A Nanobody Loop on a Lipocalin-like Domain: Replacements Tried in Turn

The target is a lipocalin-like domain-containing protein from Pedobacter, and the sequence shown may be one domain of it. Lipocalin folds are typically barrels of β-strands.

Target sequence: MAFVALLFIACNGISQNNITGTYVNHASSEFSVADDTLIVEHDKDHNYLIHRTTKFQVIDEAGKKGRPQHETEEWKAVFDEGSQSMTENRKGRIISFDLTKGILTLENSTYQRIN

The binder is a nanobody, a single antibody domain that often relies on its long third loop, CDR3, for recognition.

Starting binder sequence: QVQLVESGGGLVQAGDSLRLSCAASGRTSSIEYMAWFRQAPGKEREFVAAIGWSDGTTYYADSVRGRFTISKDNAKNTVNLRMNSLKSEDTAIYYCAASDRDLGGLFAYPDFWDYWGQGTQVTVSS

Modelled complex:
């Protein structure tokens, strides 16, 4: 039994007024391909937890992709509703949100919300 | 924290050479990689060259390979970019970057670099 409605529910479940969720960025260069994922989770009050997973493959001189690798980071941040941004506690990097577009911006990169 | 200050930018003609320098200060003993990025008006910041701080391994974007040379001076905590055979397409703000961790294959992506300088303008007139 297969229901097409499950796909529609997944597509329609994204809330533009809620910053929690999964945000993804795909990047490529002559040296690697990378998929960077930020999971924004509410802790309490204005405090949030951010789980970063970067999955990547190194590209050798022949252009061949190596084995999949990953790195993870865990951040704590305090969200300011007035600016729609937060400062993460490891390096003081600024994370800003455009809730109408479902976009997270981390310094120089934009991440698209997928859930 | 690490502070980075670039110098050496300017206005030159196509075919000229230019040397950029980046001086690092602060907690410099933790630096694992240094790099140069650049950003032309209306474009995203793009990778130019990187150097591993301990092993000296260098990496170059294809667009600059053979024309640019990255080098380091550990005693002065500086990284340099010698730019030969400059083209109008090289016109950009050049930024120095540093990382206190091994970036592996991620060194070409700006958002994995922890420290940035203010940038120095390079303008190549034809």
């Amino acid at each position: 039994m297969a229901f097409v409605a499950l796909l529609f529910i997944a597509c329609n479940g994204i809330s533009q007024n809620n910053i929690t969720g999964t945000y993804v960025n795909h990047a490529s260069s002559e040296f690697s391909v990378a998929d960077d994922t930020l999971i924004v989770e509410h802790d309490k009050d204005h405090n949030y937890l951010i789980h970063r997973t970067t999955k990547f493959q190194v590209i050798d001189e022949a252009g061949k992709k190596g084995r999949p690798q990953h790195e993870t980071e865990e951040w704590k941040a305090v969200f300011d509703e007035g600016s729609q941004s937060m400062t993460e506690n490891r390096k003081g990097r600024i994370i800003s949100f455009d809730l109408t577009k479902g976009i997270l911006t981390l310094e120089n990169s934009t991440y698209q919300r997928i859930n | 924290q690490v502070q980075l200050v670039e110098s050496g930018g300017g206005l030159v003609q196509a075919g000229d050479s230019l040397r950029l320098s980046c001086a690092a200060s602060g907690r410099t003993s933790s630096i694992e990689y240094m790099a140069w990025f650049r950003q032309a008006p209306g474009k995203e910041r793009e990778f130019v060259a990187a150097i591993g701080w301990s092993d000296g391994t260098t990496y170059y974007a294809d667009s600059v390979r053979g024309r640019f040379t990255i080098s380091k001076d550990n005693a002065k905590n500086t990284v340099n970019l010698r730019m030969n055979s400059l083209k109008s397409e090289d016109t950009a703000i050049y930024y120095c970057a540093a990382s206190d961790r091994d970036l592996g294959g991620l060194f070409a992506y700006p958002d994995f670099w922890d420290y940035w300088g203010q940038g120095t303008q390079v303008t190549v007139s034809s």

Residues are numbered sequentially along each chain as shown, not by an antibody scheme. All structures and binding outcomes in this document are computational predictions, not experimental measurements.

The site combines strand residues with a few loop residues. On the target, Phe31 offers an exposed aromatic surface, met in the starting model by the binder's Phe47, Tyr59 and Phe107. A strand region containing the target's Ala27, Ser28, Ser29 and Ala34 lies against the binder's Tyr109. Nearby, the target's Arg52, Thr54 and Phe56 meet the binder's Leu106 and Phe112. Charge matters too: the binder's Asp100 pairs with the target's Lys91, and its Arg101 with the target's Glu73.

Each trial changes the parent sequence, meaning the best design so far. Before reading past the replacement, try to guess what it does.

Trial 1. The replacement is Ser99→Ala, in CDR3. The modelled interaction gets stronger, so Ala99 is carried forward in the parent sequence. Neither the old serine nor the new alanine makes a steady contact with the target, so the gain does not come from a direct touch. The differences appear elsewhere in the loop: the binder's Tyr109 now also packs against the target's Ser32, and its Asp111 packs against and hydrogen-bonds to the target's Asn108. Losing a polar hydroxyl may let the loop settle differently, but the contacts do not prove it.

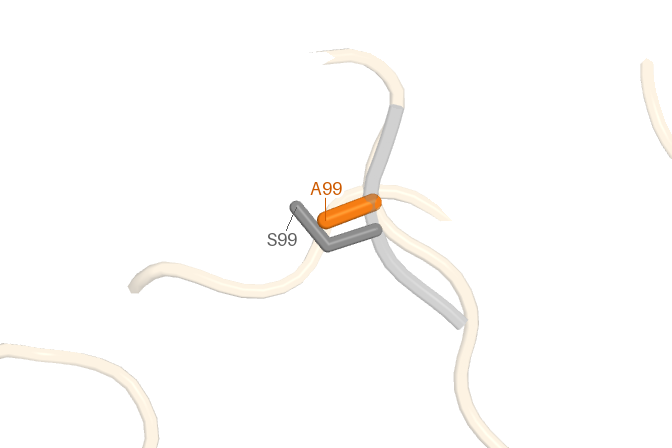
Close-up of Ser99→Ala, with the old side chain in gray and the new one in orange; no target residue is close enough to be drawn in blue. Only one of the repeated predictions is pictured each time, with dashes for its possible hydrogen bonds; only those that persist from model to model count as bonds in the text.

Trial 2. Two CDR3 replacements are made together, Gly105→Arg and Phe112→Ile. The pair is predicted to destabilize the complex severely, and the parent sequence stays as it was. In the parent, Gly105 makes a backbone hydrogen bond to the target's Ser32, while Phe112 packs on the target's Arg52 and Thr54. With both changed, the model cannot place the binder reliably. A likely factor is the arrival of a large, charged side chain where there was none, though the trial cannot separate it from the loss of the aromatic ring at 112.

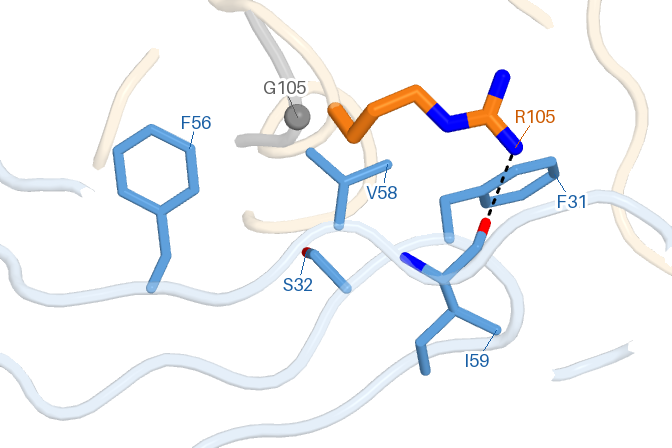
Close-up of Gly105→Arg, with the target's Phe31, Ser32, Phe56, Val58 and Ile59.

Trial 3. Here the replacement is Gly104→Leu, next door in CDR3. Predicted binding is essentially unchanged, and the replacement is not carried forward. Gly104 has no steady contact with the target, whereas Leu104 packs on the target's Phe56, a sensible match of two hydrophobic side chains. The binder's Tyr115 also gains a hydrogen bond to the target's Lys91, but Tyr109 loses its packing on Ser32. These gains and losses may roughly cancel.

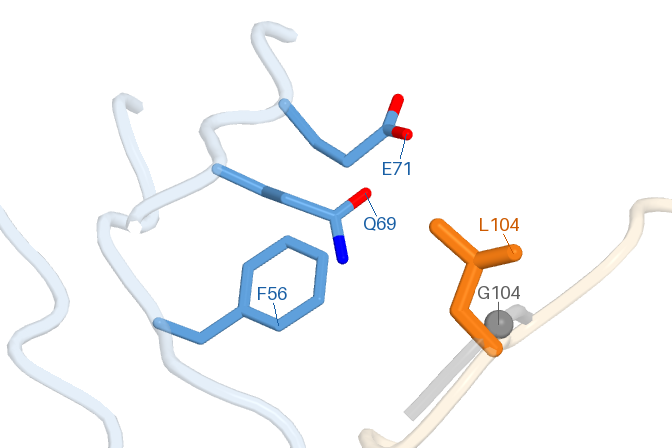
Close-up of Gly104→Leu, with the target's Phe56, Gln69 and Glu71.

Trial 4. Phe107→Tyr and Pro110→Gly are introduced together in CDR3. Predicted binding is far weaker, and both are dropped. Phe107 packs on the target's Phe31, one aromatic ring against another, and Pro110 packs on the target's Asn108. The double variant yields no dependable arrangement at the site. Tyrosine adds a polar group to a hydrophobic contact, while glycine removes a side chain altogether; either might contribute, and the trial does not say which matters more.

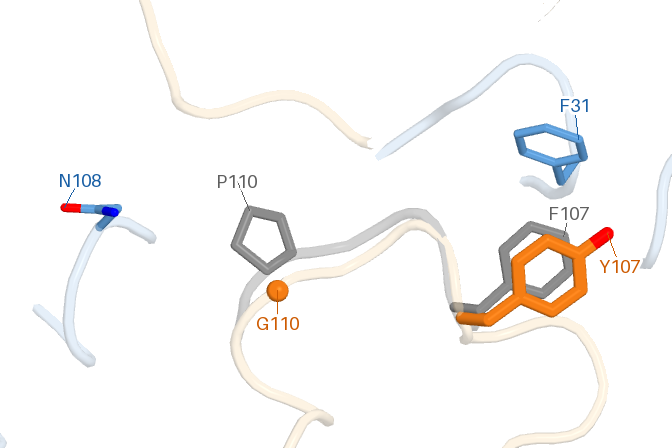
Close-up of Phe107→Tyr and Pro110→Gly, with the target's Phe31 and Asn108.

Trial 5. The replacements are Leu106→Tyr and Phe112→Met, both in CDR3. Together they make the modelled interaction much weaker, so the parent sequence is kept. Leu106 packs on the target's Thr54 and Phe56, and Phe112 on Arg52 and Thr54, which makes them neighbours over the same patch. No trustworthy placement survives the double change. Tyrosine is bulkier and more polar than leucine, and methionine lacks phenylalanine's ring, so the patch may no longer be filled well.

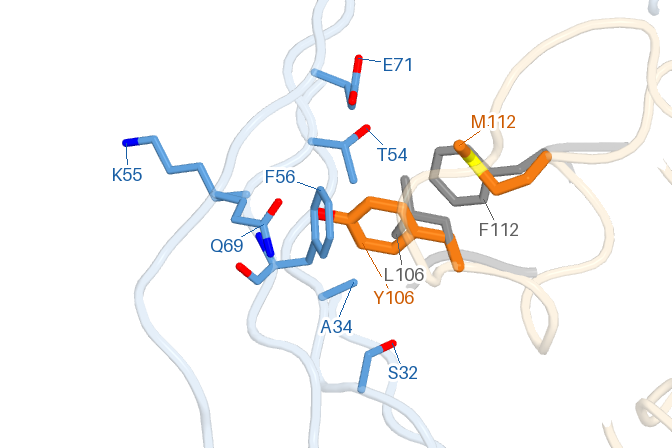
Close-up of Leu106→Tyr and Phe112→Met, laid onto the earlier design's pose, with the target's Ser32, Ala34, Thr54, Lys55, Phe56, Gln69 and Glu71.

Trial 6. Asp100→Ser and Tyr109→His are made together in CDR3. The pair is predicted to destabilize the complex by a large margin and is not kept. Asp100 forms a salt bridge with the target's Lys91. Tyr109 packs on the target's Ala27, Ser28, Ser29, Ser32 and Ala34, and its side chain hydrogen-bonds to Ser29 and Ser32. The new model gives no clear binding arrangement. Serine carries no charge to pair with Lys91, which plausibly hurts, but the change at 109 is just as much a suspect.

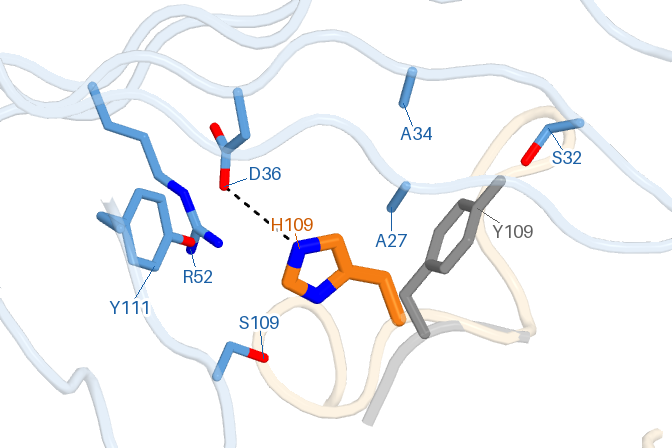
Close-up of Tyr109→His, with the target's Ala27, Ser32, Ala34, Asp36, Arg52, Ser109 and Tyr111.

Trial 7. This trial combines Phe112→Thr with Asp114→Gly, again in CDR3. The modelled interaction becomes far weaker, and the parent sequence is unchanged. Phe112 packs on the target's Arg52 and Thr54; Asp114 packs on Lys91 and forms a salt bridge with Arg93. The variant's position on the target can no longer be trusted. Between them, the replacements remove an aromatic ring and a negative charge facing basic residues, so the loss probably reflects one or both.

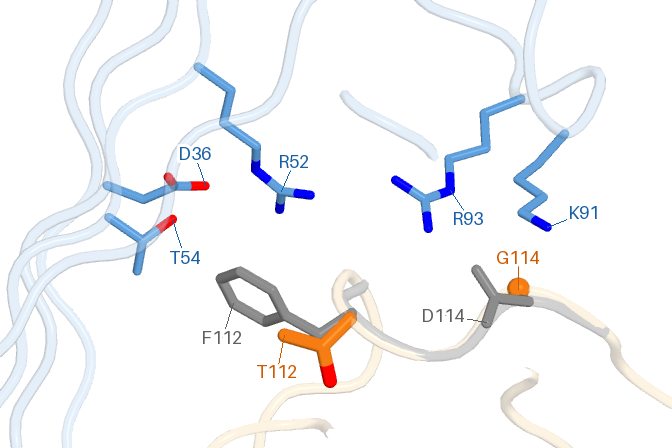
Close-up of Phe112→Thr and Asp114→Gly, laid onto the earlier design's pose, with the target's Asp36, Arg52, Thr54, Lys91 and Arg93.

Trial 8. Phe112→Gln is paired with Trp113→Tyr, the next residue in CDR3. Predicted binding is much weaker, and neither replacement is retained. Phe112 covers the target's Arg52 and Thr54, whereas Trp113 has no steady contact with the target. Once more, the model finds no convincing placement. Polar glutamine is a poor stand-in for a packed aromatic ring, which may explain part of the loss, although a role for Trp113 within the binder cannot be excluded.

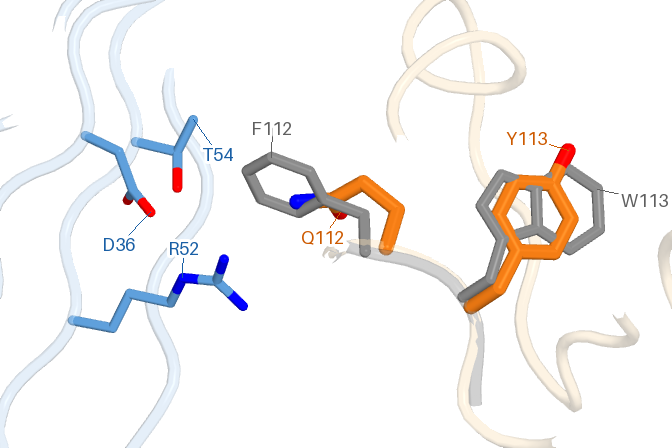
Close-up of Phe112→Gln and Trp113→Tyr, laid onto the earlier design's pose, with the target's Asp36, Arg52 and Thr54.

Trial 9. A single replacement is made, Tyr109→Ala, in CDR3. It is predicted to destabilize the complex greatly, and tyrosine stays. Tyr109 packs on the target's Ala27, Ser28, Ser29, Ser32 and Ala34 and hydrogen-bonds to Ser29 and Ser32. With alanine, no firm binding mode remains. Because nothing else changes, the loss belongs to this position: alanine is probably too small to replace the ring's contacts, and it cannot form the side-chain hydrogen bonds either.

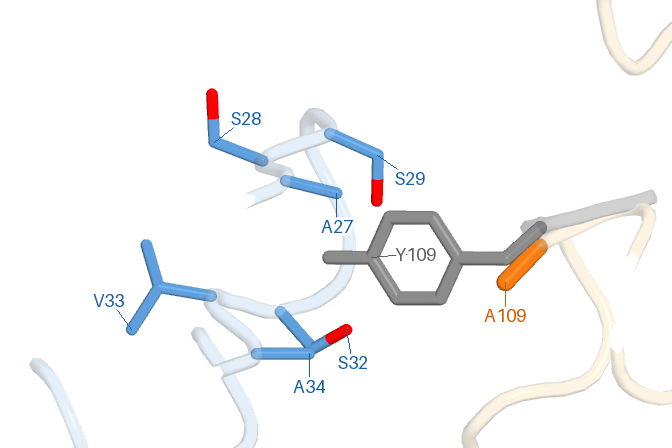
Close-up of Tyr109→Ala, laid onto the earlier design's pose, with the target's Ala27, Ser28, Ser29, Ser32, Val33 and Ala34.

Trial 10. Tyr109→Trp and Asp114→Trp are introduced together in CDR3. The modelled interaction is far weaker, and the parent sequence stands. The first replacement keeps an aromatic side chain against the target's Ala27 to Ala34 stretch but makes it larger. The second takes away the acid that pairs with the target's Arg93 and packs on Lys91. The complex is no longer modelled reliably, and the loss of negative charge beside two basic residues is one plausible reason.

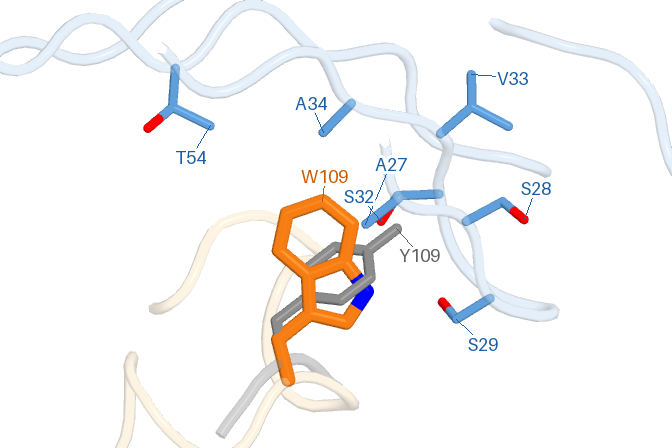
Close-up of Tyr109→Trp, with the target's Ala27, Ser28, Ser29, Ser32, Val33, Ala34 and Thr54.

Trial 11. The CDR3 replacements are Leu106→Tyr and Asp114→Gln. Predicted binding falls sharply, and both are discarded. Leu106 packs on the target's Thr54 and Phe56, while Asp114 engages Lys91 and Arg93. The variant has no well-defined place on the target. Glutamine is polar but uncharged, so it cannot keep the salt bridge with Arg93; the larger tyrosine may add to the problem, and the two effects remain entangled.

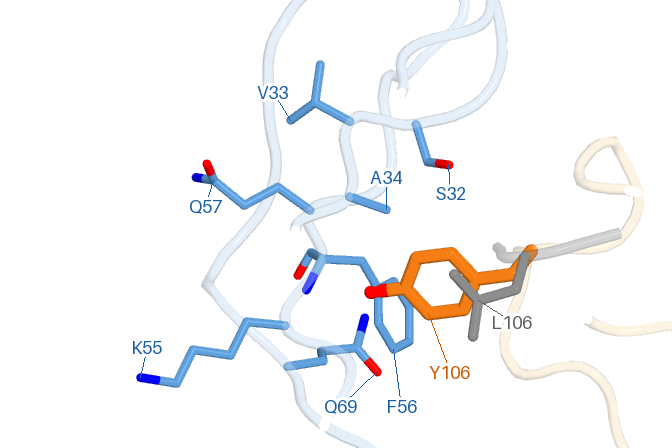
Close-up of Leu106→Tyr, laid onto the earlier design's pose, with the target's Ser32, Val33, Ala34, Lys55, Phe56, Gln57 and Gln69.

Trial 12. Arg101→His is combined with Tyr109→Trp, both in CDR3. The modelled interaction gets weaker, and the parent sequence is retained. This time the binder can still be placed. Trp109 keeps the packing of Tyr109 and adds the target's Val33, but loses the hydrogen bonds to Ser29 and Ser32. His101 makes no steady contact, so the salt bridge from Arg101 to the target's Glu73 is gone, and the binder's Asp111 loses its contacts with Asn108. The lost polar and charged contacts may outweigh the added packing.

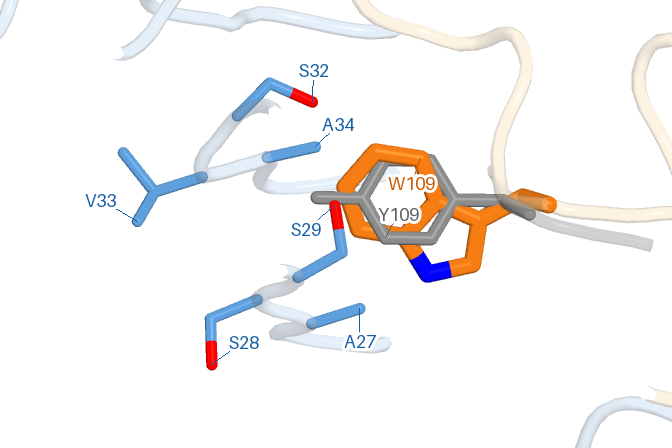
Close-up of Tyr109→Trp, with the target's Ala27, Ser28, Ser29, Ser32, Val33 and Ala34.

Trial 13. The replacement is Tyr115→His, near the end of CDR3. It is predicted to destabilize the complex, and Tyr115 is kept. In the parent, Tyr115 has only a marginal contact with the target's Lys91, and His115 has no steady contact at all. So small a difference hardly explains the result, and the cause may lie within the binder.

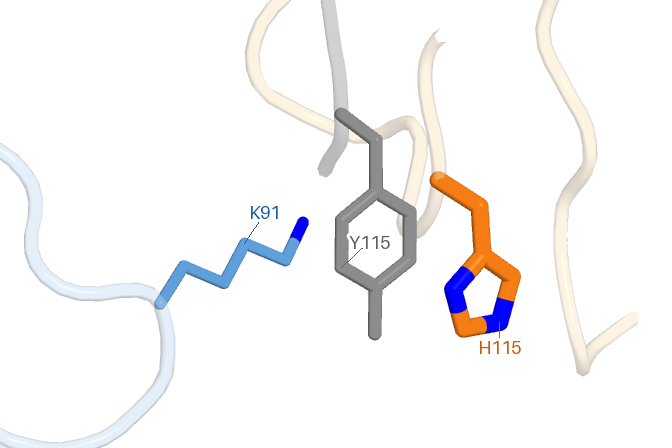
Close-up of Tyr115→His, with the target's Lys91.

Trial 14. Phe112→Tyr and Tyr115→Asp are made together in CDR3. Predicted binding is weaker, and neither is carried forward. Tyr112 preserves the packing on the target's Arg52 and Thr54 and even gains hydrogen bonds to Asp36 and Thr54. Against that, Asp115 has no steady contact, and the binder's Asp111 loses its packing and hydrogen bonds with Asn108. Those losses may outweigh the gains, a reminder that extra hydrogen bonds do not guarantee a better prediction.

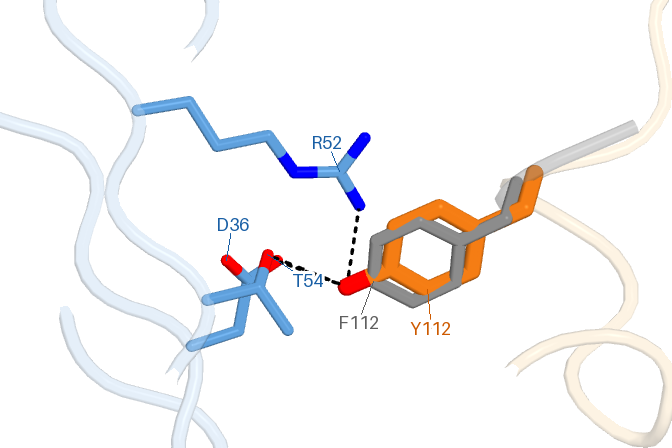
Close-up of Phe112→Tyr, with the target's Asp36, Arg52 and Thr54.

Trial 15. Tyr109→Phe and Asp111→Asn are introduced together in CDR3. The pair is predicted to stabilize the complex strongly, and both join Ala99 in the parent sequence. Phe109 keeps all the packing of Tyr109 and adds the target's Val33, while giving up the hydrogen bonds to Ser29 and Ser32. Asp111 had contacted the target's Leu106, Asn108 and Ser109. Asn111 instead hydrogen-bonds to the target's Asn25 and Tyr111, makes backbone hydrogen bonds to Arg52 and Ser109, and packs on Ser109 and Tyr111. An uncharged amide may suit these polar neighbours better than an acid, but the shares of the two replacements cannot be separated.

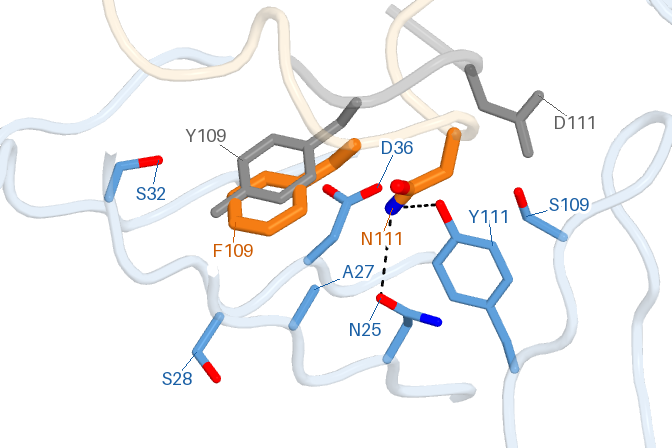
Close-up of Tyr109→Phe and Asp111→Asn, with the target's Asn25, Ala27, Ser28, Ser32, Asp36, Ser109 and Tyr111.

The best design overall is therefore the one reached in Trial 15. It differs from the starting binder by Ser99→Ala, Tyr109→Phe and Asp111→Asn, and its predicted binding is far stronger than the start's.

Final binder sequence: QVQLVESGGGLVQAGDSLRLSCAASGRTSSIEYMAWFRQAPGKEREFVAAIGWSDGTTYYADSVRGRFTISKDNAKNTVNLRMNSLKSEDTAIYYCAAADRDLGGLFAFPNFWDYWGQGTQVTVSS

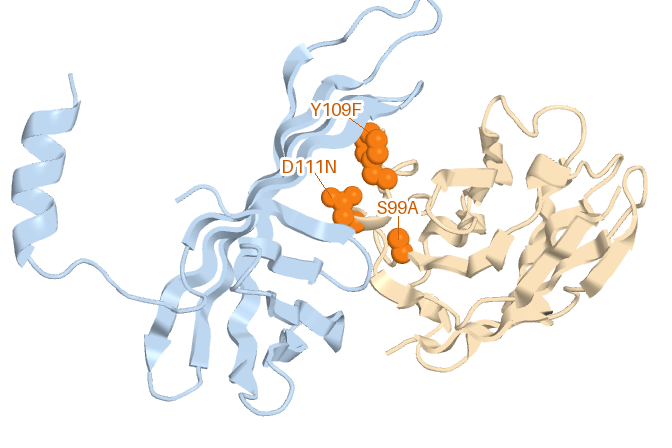
The whole final complex, with the target in pale blue, the binder in pale orange, and the side chains that differ from the start as orange spheres.

What this target wants from a binder, as far as the predictions go, is a CDR3 that combines hydrophobic packing with well-placed charge. Position 109 calls for an aromatic ring against the target's Ala27 to Ala34 stretch. Alanine alone is predicted to be far worse there, histidine and tryptophan appear only in losing pairs, and phenylalanine appears in the strongest design, so the tyrosine hydroxyl seems dispensable, at least alongside Asn111. That asparagine, among the polar groups of Asn25, Ser109 and Tyr111 on the target, is favored in the same combination.

At 112 the predictions favor phenylalanine over the target's Arg52 and Thr54: isoleucine, methionine, threonine, glutamine and tyrosine all lose, though always with a partner change. Leucine at 106 and phenylalanine at 107 look worth keeping for the target's Phe56 and Phe31, with the same caution, since their replacements were never tested alone.

Charge should complement the target. Acids at 100 and 114 face Lys91 and Arg93, and Arg101 faces Glu71 and Glu73; every trial that removes one of these charges loses, but each also changes something else. Tyr115 is best left alone, even though its contacts do not show why. Gly104 tolerates leucine without benefit, while an arginine at Gly105 is a risk. Above all, the predictions advise against shrinking the ring at 109, and suggest caution about neutralizing the charged positions or trading the packed hydrophobic residues for polar ones.